User: A lysine on one helix of my target, a TetR family transcriptional regulator from Streptococcus, is ringed by side chains from my nanobody.

The target sequence is: MSYFEERFQQIYEKFLFSLKIYSYDSSRREACYQDCLGEMDSLFLRHDTHDLFAKKLLDCKNAFQRKVKKAYLGI

The starting nanobody is: QVQLQESGGGLVQAGGSLRLSCKASGITSSSYIITWYRQAPGKERELVALISSSGLIGTVDSVKGRFTISRDNVQNTVYLEMNNLKPEDTAVYYCNALEVDSLVDYWGQGTQVTVSS

Predicted structure:
Amino acid sequence: MSYFEERFQQIYEKFLFSLKIYSYDSSRREACYQDCLGEMDSLFLRHDTHDLFAKKLLDCKNAFQRKVKKAYLGI
Amino acid sequence: QVQLQESGGGLVQAGGSLRLSCKASGITSSSYIITWYRQAPGKERELVALISSSGLIGTVDSVKGRFTISRDNVQNTVYLEMNNLKPEDTAVYYCNALEVDSLVDYWGQGTQVTVSS
Repeated sequence: MSYFEERFQQIYEKFLFSLKIYSYDSSRREACYQDCLGEMDSLFLRHDTHDLFAKKLLDCKNAFQRKVKKAYLGI
Repeated sequence: QVQLQESGGGLVQAGGSLRLSCKASGITSSSYIITWYRQAPGKERELVALISSSGLIGTVDSVKGRFTISRDNVQNTVYLEMNNLKPEDTAVYYCNALEVDSLVDYWGQGTQVTVSS
């Protein structure tokens, strides 16, 4: 679980980094947002997860994607 | 309380070099982004370079190849090494720290860089 939290955190930080770079370019900001969401979905979908972990991993992904949306709307 | 202190600014001739420092205190988060901005008189503040706690680095095209951003984790200090300085680099340079999880940011007071021709 901590491995996946770290990976989601890295994806989220990369997204914030990109938002700061593209502060005046709404189309690039939107592309970064969609890419971030997709990268998190791919990490979840490609993971060879036992059923026991699947719900926890999904909840973690959803929590990070809520953070992504909050950051996108607020910065 | 988070505090940022810039240092290393000054007066230098064109072609010269300076190293700016941004020392952070009170940051307890393991996840942050440090950004250098600059603002010349009569101009809007512009992003120059940024570095994340995970090691991501970005620089704007106008300073690429001349400015290098780096971090010393032991000293909790981020550096901006500025080489081949030009008069158009003259500005007040500001350090910004964004705590990634809270989205709260902090600003230093700025340090003046003046490049004479």

How do they meet?

Model: All structures and outcomes here are computed predictions, not measurements. Numbering runs sequentially along each chain, without an antibody scheme. That lysine, the target's Lys20, hydrogen-bonds to the binder's Tyr37 and Asn96. Beside it, the target's Leu16, Phe17 and Ile21 form a hydrophobic patch under the binding loops, CDR1 to CDR3, with polar Gln9 and Glu13 farther along.

User: The first round is L50F+S52P, in CDR2. Leu50 rests on the target's Phe17, Lys20 and Ile21, and Ser52 on that same phenylalanine. Does this variant retain less affinity than the start?

Model: Yes, it is predicted to retain far less, and no reliable binding arrangement emerges. The larger ring may crowd the patch, or proline may distort the loop.

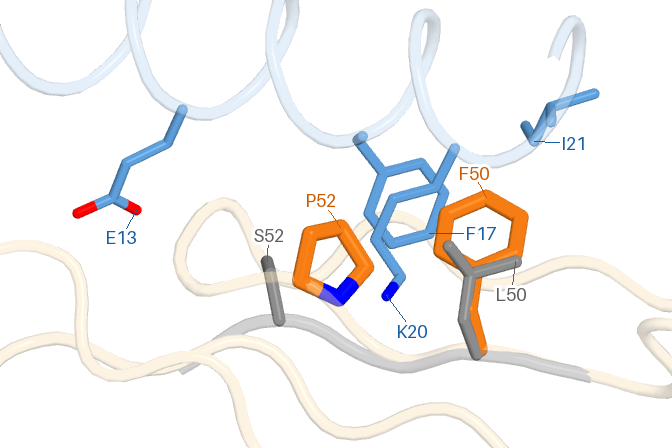
L50F+S52P overlaid on the earlier pose near target Phe17, Lys20 and Ile21, with old side chains gray, new ones orange and target residues blue. Dashes in these pictures mark polar contacts in a single prediction; some don't hold up in repeat predictions, and the text doesn't count them.

User: Ser54 in CDR2 hydrogen-bonds to the target's Glu13. Would ordering S54R give me a better binder?

Model: Yes, a better one is predicted. Arg54 forms salt bridges with the target's Glu6 and Glu13 and lies against Gln10, while the binder's Thr35 gains a hydrogen bond to target Lys20. A long, positive side chain probably suits this acidic stretch because it reaches both glutamates. The S54R design becomes the running best.

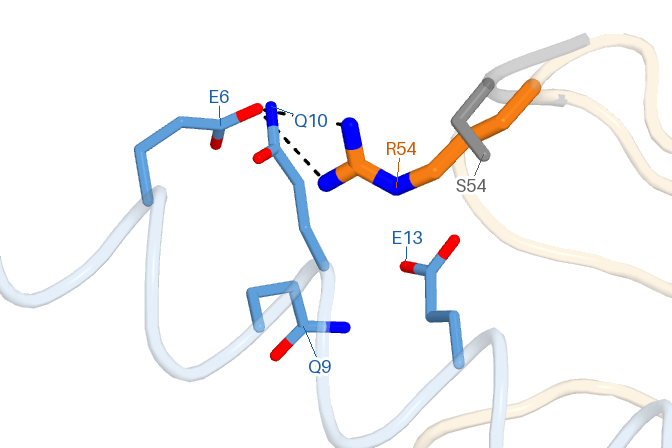
S54R beside target Glu6, Gln9, Gln10 and Glu13.

User: Any binding penalty from T35E+D101Q?

Model: Thr35 in CDR1 hydrogen-bonds to the target's Lys20, and Asp101 in CDR3 has a hydrogen bond to target Gln9 and a salt bridge to Lys67. Replacing both brings a large predicted penalty, with no dependable pose. Burying a glutamate or losing the salt bridge could be responsible.

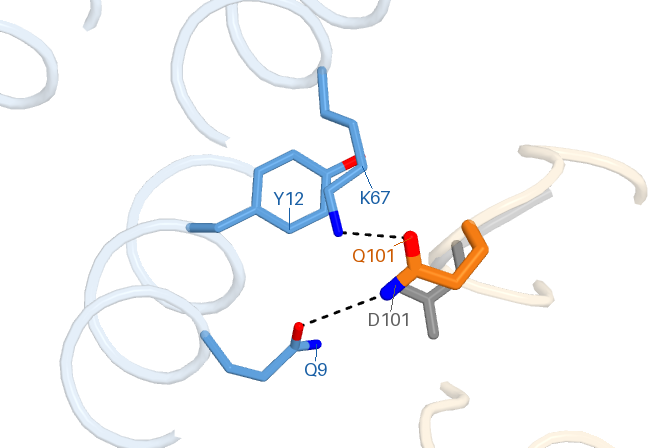
D101Q with target Gln9, Tyr12 and Lys67.

User: In CDR2, L50R+S53K replaces the leucine on the hydrophobic patch and a serine that grazes the target's Glu13. Does the binder stick better?

Model: No, modelled binding is much worse, and the nanobody's placement is uncertain. Arginine's charge may be unwelcome among nonpolar residues and next to target Lys20, though the added lysine could also contribute.

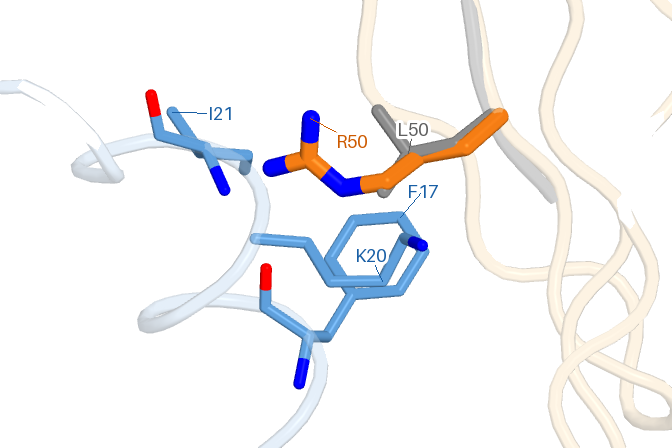
L50R superimposed on the earlier pose, by target Phe17, Lys20 and Ile21.

User: L50P+L103V changes that leucine and CDR3's Leu103, which sits against the target's Leu16, Lys70 and Ala71. Is it beneficial, detrimental or neutral?

Model: Strongly detrimental in the prediction, which yields no trustworthy complex. Both replacements have less reach than leucine and may leave gaps, and proline could also disturb the backbone.

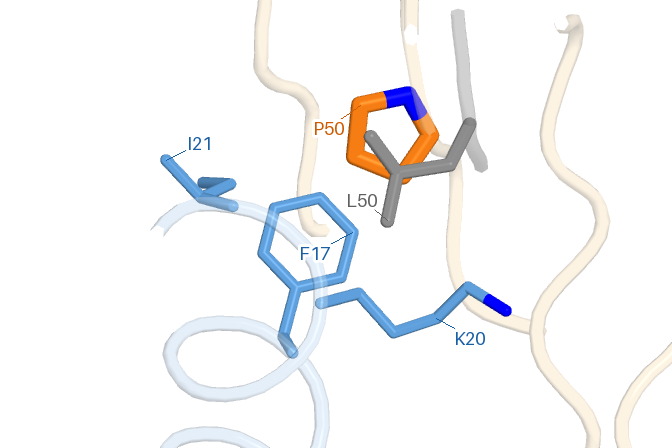
L50P with target Phe17, Lys20 and Ile21.

User: Ile51 in CDR2 only brushes the target's Phe17, as Leu98 in CDR3 does the target's Lys20 and Ile75. Does I51Y+L98Y retain less affinity than the running best?

Model: Yes, its expected affinity is far lower. There is no credible pose to explain why, but light contact with the target need not mean there is room for a tyrosine.

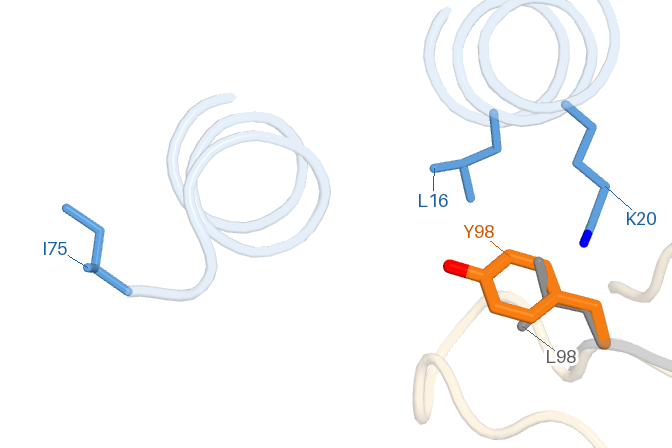
L98Y near target Leu16, Lys20 and Ile75.

User: Would ordering L50I+V100I improve on what I have?

Model: The binder's Leu50 covers the patch, while Val100 in CDR3 touches the target's Tyr12, Glu13 and Leu16 and makes a backbone hydrogen bond to that tyrosine. The variant is predicted to be a worse binder. Ile50 keeps the same partners, and Ile100 keeps the hydrogen bond but stops packing against the tyrosine. Target Lys20 loses the binder's Ile33 and Thr35 and gains Leu98, suggesting that modest shape changes shift the fit.

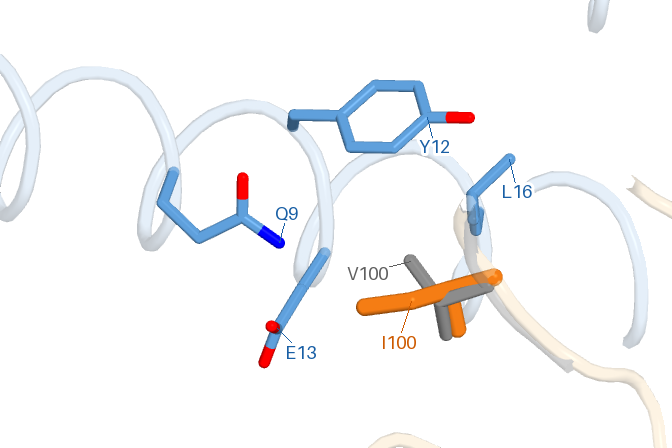
V100I among target Gln9, Tyr12, Glu13 and Leu16.

User: I33V+L50I pairs the same Leu50 mutation with a change to CDR1's Ile33, which contacts the target's Leu16, Phe17 and Lys20. Any penalty?

Model: Yes, a computed penalty. Ile50 again keeps its partners, but Val33 has no stable contact, probably because it is too short. Since L50I appears in both this round and the previous one, it may share the blame.

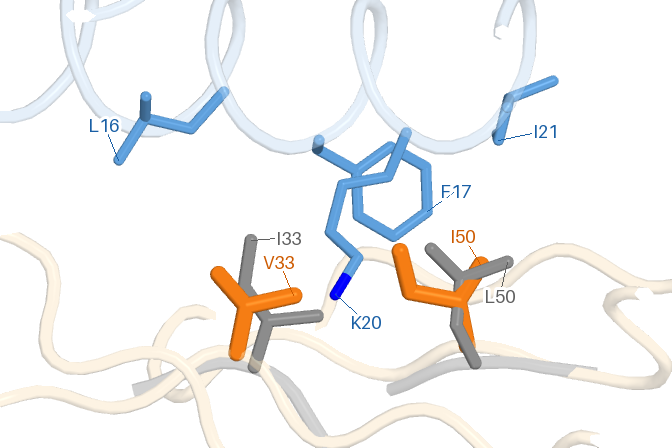
I33V+L50I facing target Leu16, Phe17, Lys20 and Ile21.

User: The binder's Ser52 leans on target Phe17, and its Asp101 bonds with target Gln9 and Lys67. Does S52I+D101Y make it stick better?

Model: No, predicted binding falls sharply, without a settled pose. Both mutations add bulk and one removes a charge pair, so crowding and lost attraction are both plausible.

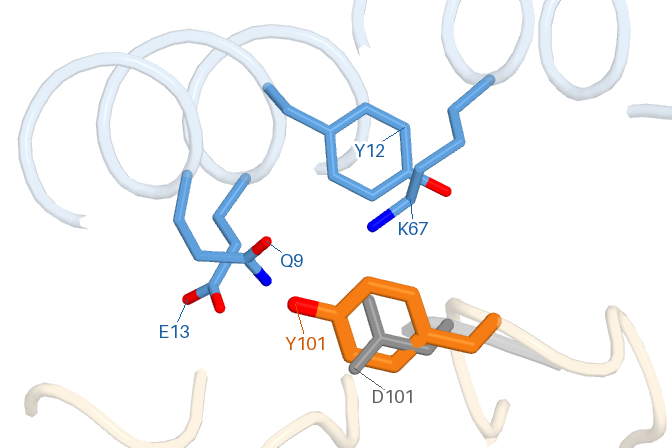
D101Y laid over the earlier pose, near target Gln9, Tyr12 and Lys67.

User: L50Y alone replaces the leucine over the target's Phe17, Lys20 and Ile21. Choose one label: beneficial, detrimental or neutral.

Model: Detrimental, by a wide predicted margin, and the nanobody finds no convincing position. Here the loss belongs to position 50 alone. A site that accommodates leucine is probably too tight for a rigid aromatic ring, which would also fit the round containing L50F.

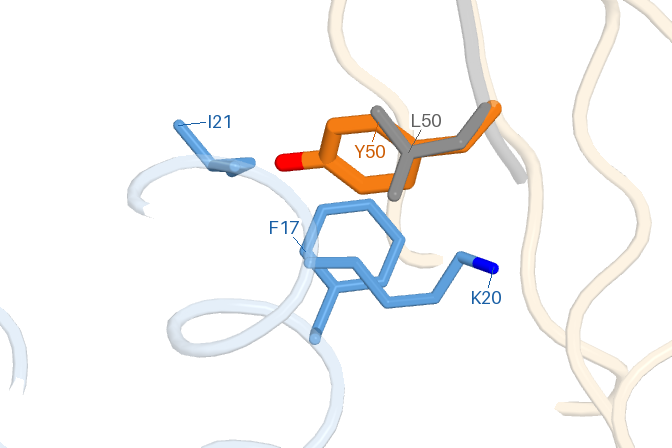
L50Y placed on the earlier pose, against target Phe17, Lys20 and Ile21.

User: The binder's Ile33 meets target Leu16, Phe17 and Lys20, and Leu56 in CDR2 meets target Lys14 and Phe17. Does I33A+L56W retain less affinity?

Model: Yes, far less is predicted, with no reliable structure for the complex. Alanine may leave a hollow on one side of target Phe17, or tryptophan may overfill another.

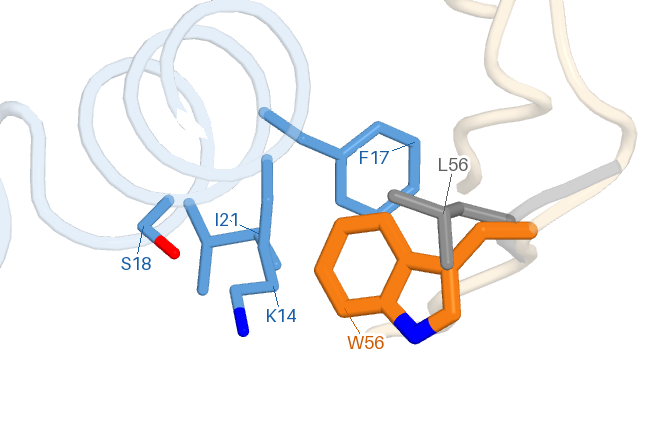
L56W overlaid on the earlier pose, with target Lys14, Phe17, Ser18 and Ile21.

User: T35V+R54Y replaces the threonine bonded to target Lys20 and the arginine bridging target Glu6 and Glu13. Would ordering it get me a better binder?

Model: No, a worse one is expected. Val35 loses steady contact, and Tyr54 lies against the target's Gln9, Gln10 and Glu13 without salt bridges. The binder's Tyr37 and Asp101 also lose hydrogen bonds. New links from binder Ser53 to target Glu13, and from binder Leu98 and Asp105 to target Lys20, apparently fail to compensate.

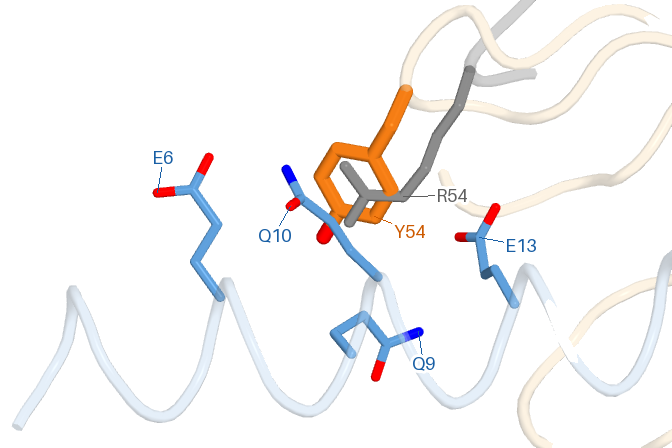
R54Y beside target Glu6, Gln9, Gln10 and Glu13.

User: R54K+N96D changes that bridging arginine and CDR3's Asn96, which now only skims the target's Lys20. Is there a binding penalty?

Model: Yes, the prediction shows one. Asp96 gains a salt bridge to target Lys20, but Lys54 merely rests against target Glu13, with both bridges gone. Positive charge alone may be insufficient here, since arginine's broad tip can engage more partners than lysine's.

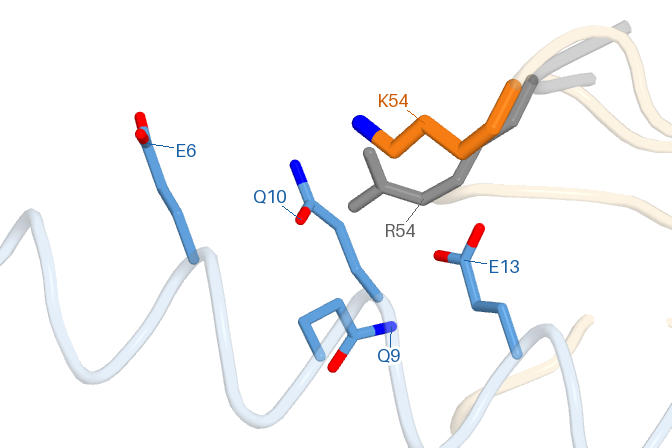
R54K near target Glu6, Gln9, Gln10 and Glu13.

User: L50E+L103F alters the leucine on the patch and the one against the target's Leu16, Lys70 and Ala71. Beneficial, detrimental or neutral?

Model: Severely detrimental as modelled, leaving no pose worth interpreting. Burying a carboxylate against nonpolar side chains is usually costly, and the phenylalanine may also fit poorly.

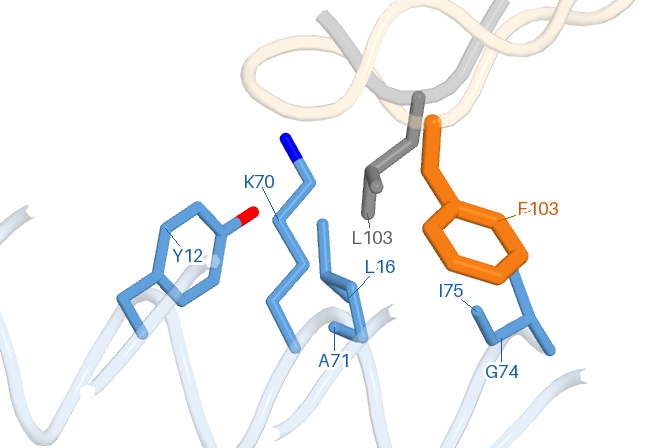
L103F set on the earlier pose, among target Tyr12, Leu16, Lys70 and Ala71.

User: Neither Tyr32 in CDR1 nor Asp105 in CDR3 touches the target consistently. Does Y32S+D105E retain less affinity than the running best?

Model: No, it is predicted to hold more. Glu105 forms a salt bridge with the target's Lys20, which also gains the binder's Leu98 and loses Thr35. Ser32 makes no steady contact. Glutamate's extra reach is a likely explanation, although an indirect effect of Y32S remains possible. Both mutations join S54R in the running best.

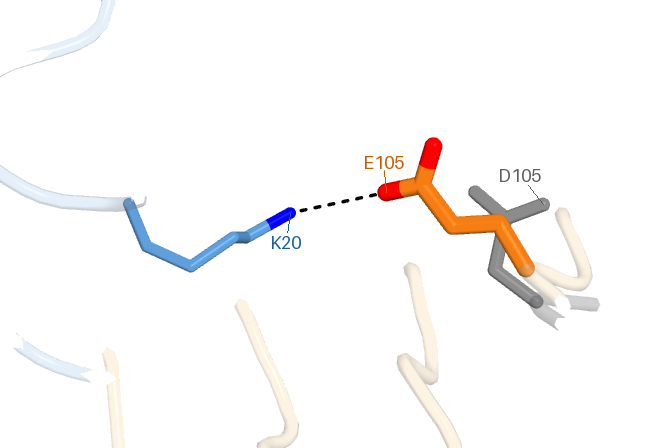
D105E with target Lys20.

User: In CDR2, Ser53 now hydrogen-bonds to the target's Glu13, and Gly58 scarcely reaches target Phe17. Would ordering S53G+G58H give me a better binder?

Model: Yes, computed binding improves. Gly53 gives up the contact, while His58 settles against the target's Phe17 and Ile21. The ring plausibly covers more of the patch, though glycine might also ease the loop's shape. Both mutations are carried forward.

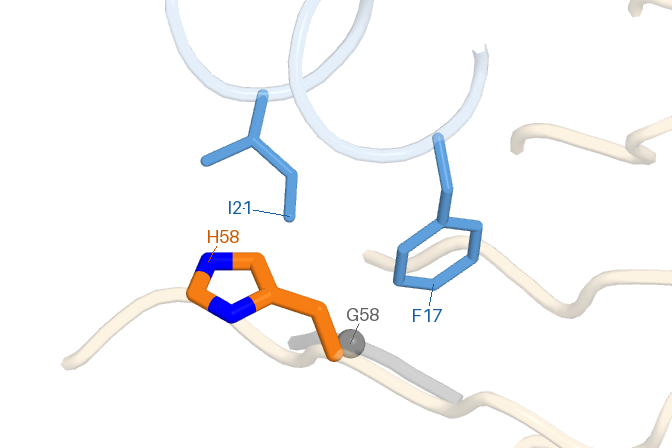
G58H next to target Phe17 and Ile21.

User: Ser29 in CDR1 has no lasting target contact, and the binder's Asp101 still engages target Gln9 and Lys67. Would S29L+D101N be a better one to order?

Model: No, it is predicted to be about equivalent. Leu29 makes no lasting contact either, and Asn101 hydrogen-bonds to both of aspartate's partners, which may make up for the salt bridge. The running best stays unchanged.

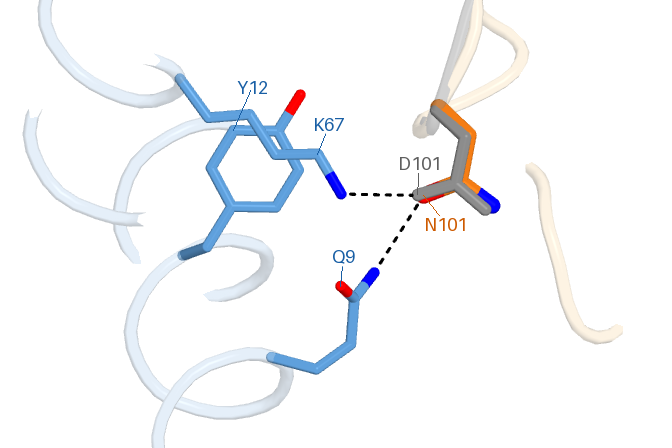
D101N by target Gln9, Tyr12 and Lys67.

User: The binder's Ile33 now rests on target Leu16 and Phe17, and its Leu103 on target Leu16 and Ala71. Any penalty from I33V+L103F?

Model: Yes, a large predicted one. Val33 keeps only target Phe17, while Phe103 meets the target's Tyr12, Lys67, Lys70 and Ala71. The binder's Leu98 and Val100 gain packing, but its Asp101 loses the bond to target Gln9. Both mutated residues let go of target Leu16, which may matter more than the added contacts.

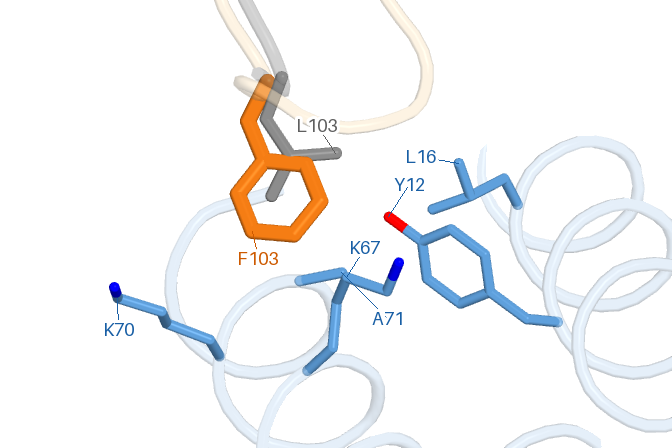
L103F among target Tyr12, Leu16, Lys67, Lys70 and Ala71.

User: Which design is best overall?

Model: The one carrying Y32S+S53G+S54R+G58H+D105E, which is predicted to bind far better than the start, with a confidently modelled interface.

Its sequence is: QVQLQESGGGLVQAGGSLRLSCKASGITSSSSIITWYRQAPGKERELVALISGRGLIHTVDSVKGRFTISRDNVQNTVYLEMNNLKPEDTAVYYCNALEVDSLVEYWGQGTQVTVSS

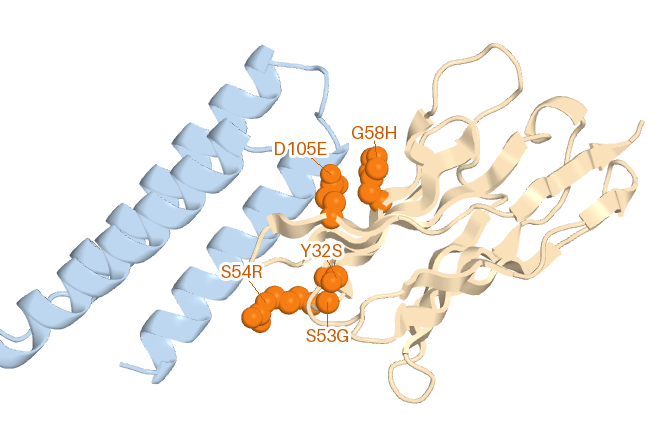
The whole final complex, with the target pale blue, the binder pale orange and side chains that differ from the start as orange spheres.

User: What does this target want from a binder?

Model: The predictions favor medium-sized aliphatic side chains over the target's Leu16, Phe17 and Ile21, supplied by the binder's Ile33, Leu50, Leu56, Val100 and Leu103, with small Ser52 and the His58 ring alongside.

Around that core, they favor polar partners with the reach to pair up. The binder's Arg54, the only gain traced to a single mutation, spans target Glu6 and Glu13. The binder's Tyr37, Asn96 and Glu105 hold target Lys20, and a short aspartate or asparagine at binder position 101 serves target Gln9 and Lys67.

They disfavor tyrosine at binder position 50. On the less certain evidence of paired mutations, they also argue against other replacements for Leu50, shortening Ile33, resizing Leu103, exchanging Arg54, or putting large aromatic rings at positions 56, 98 and 101.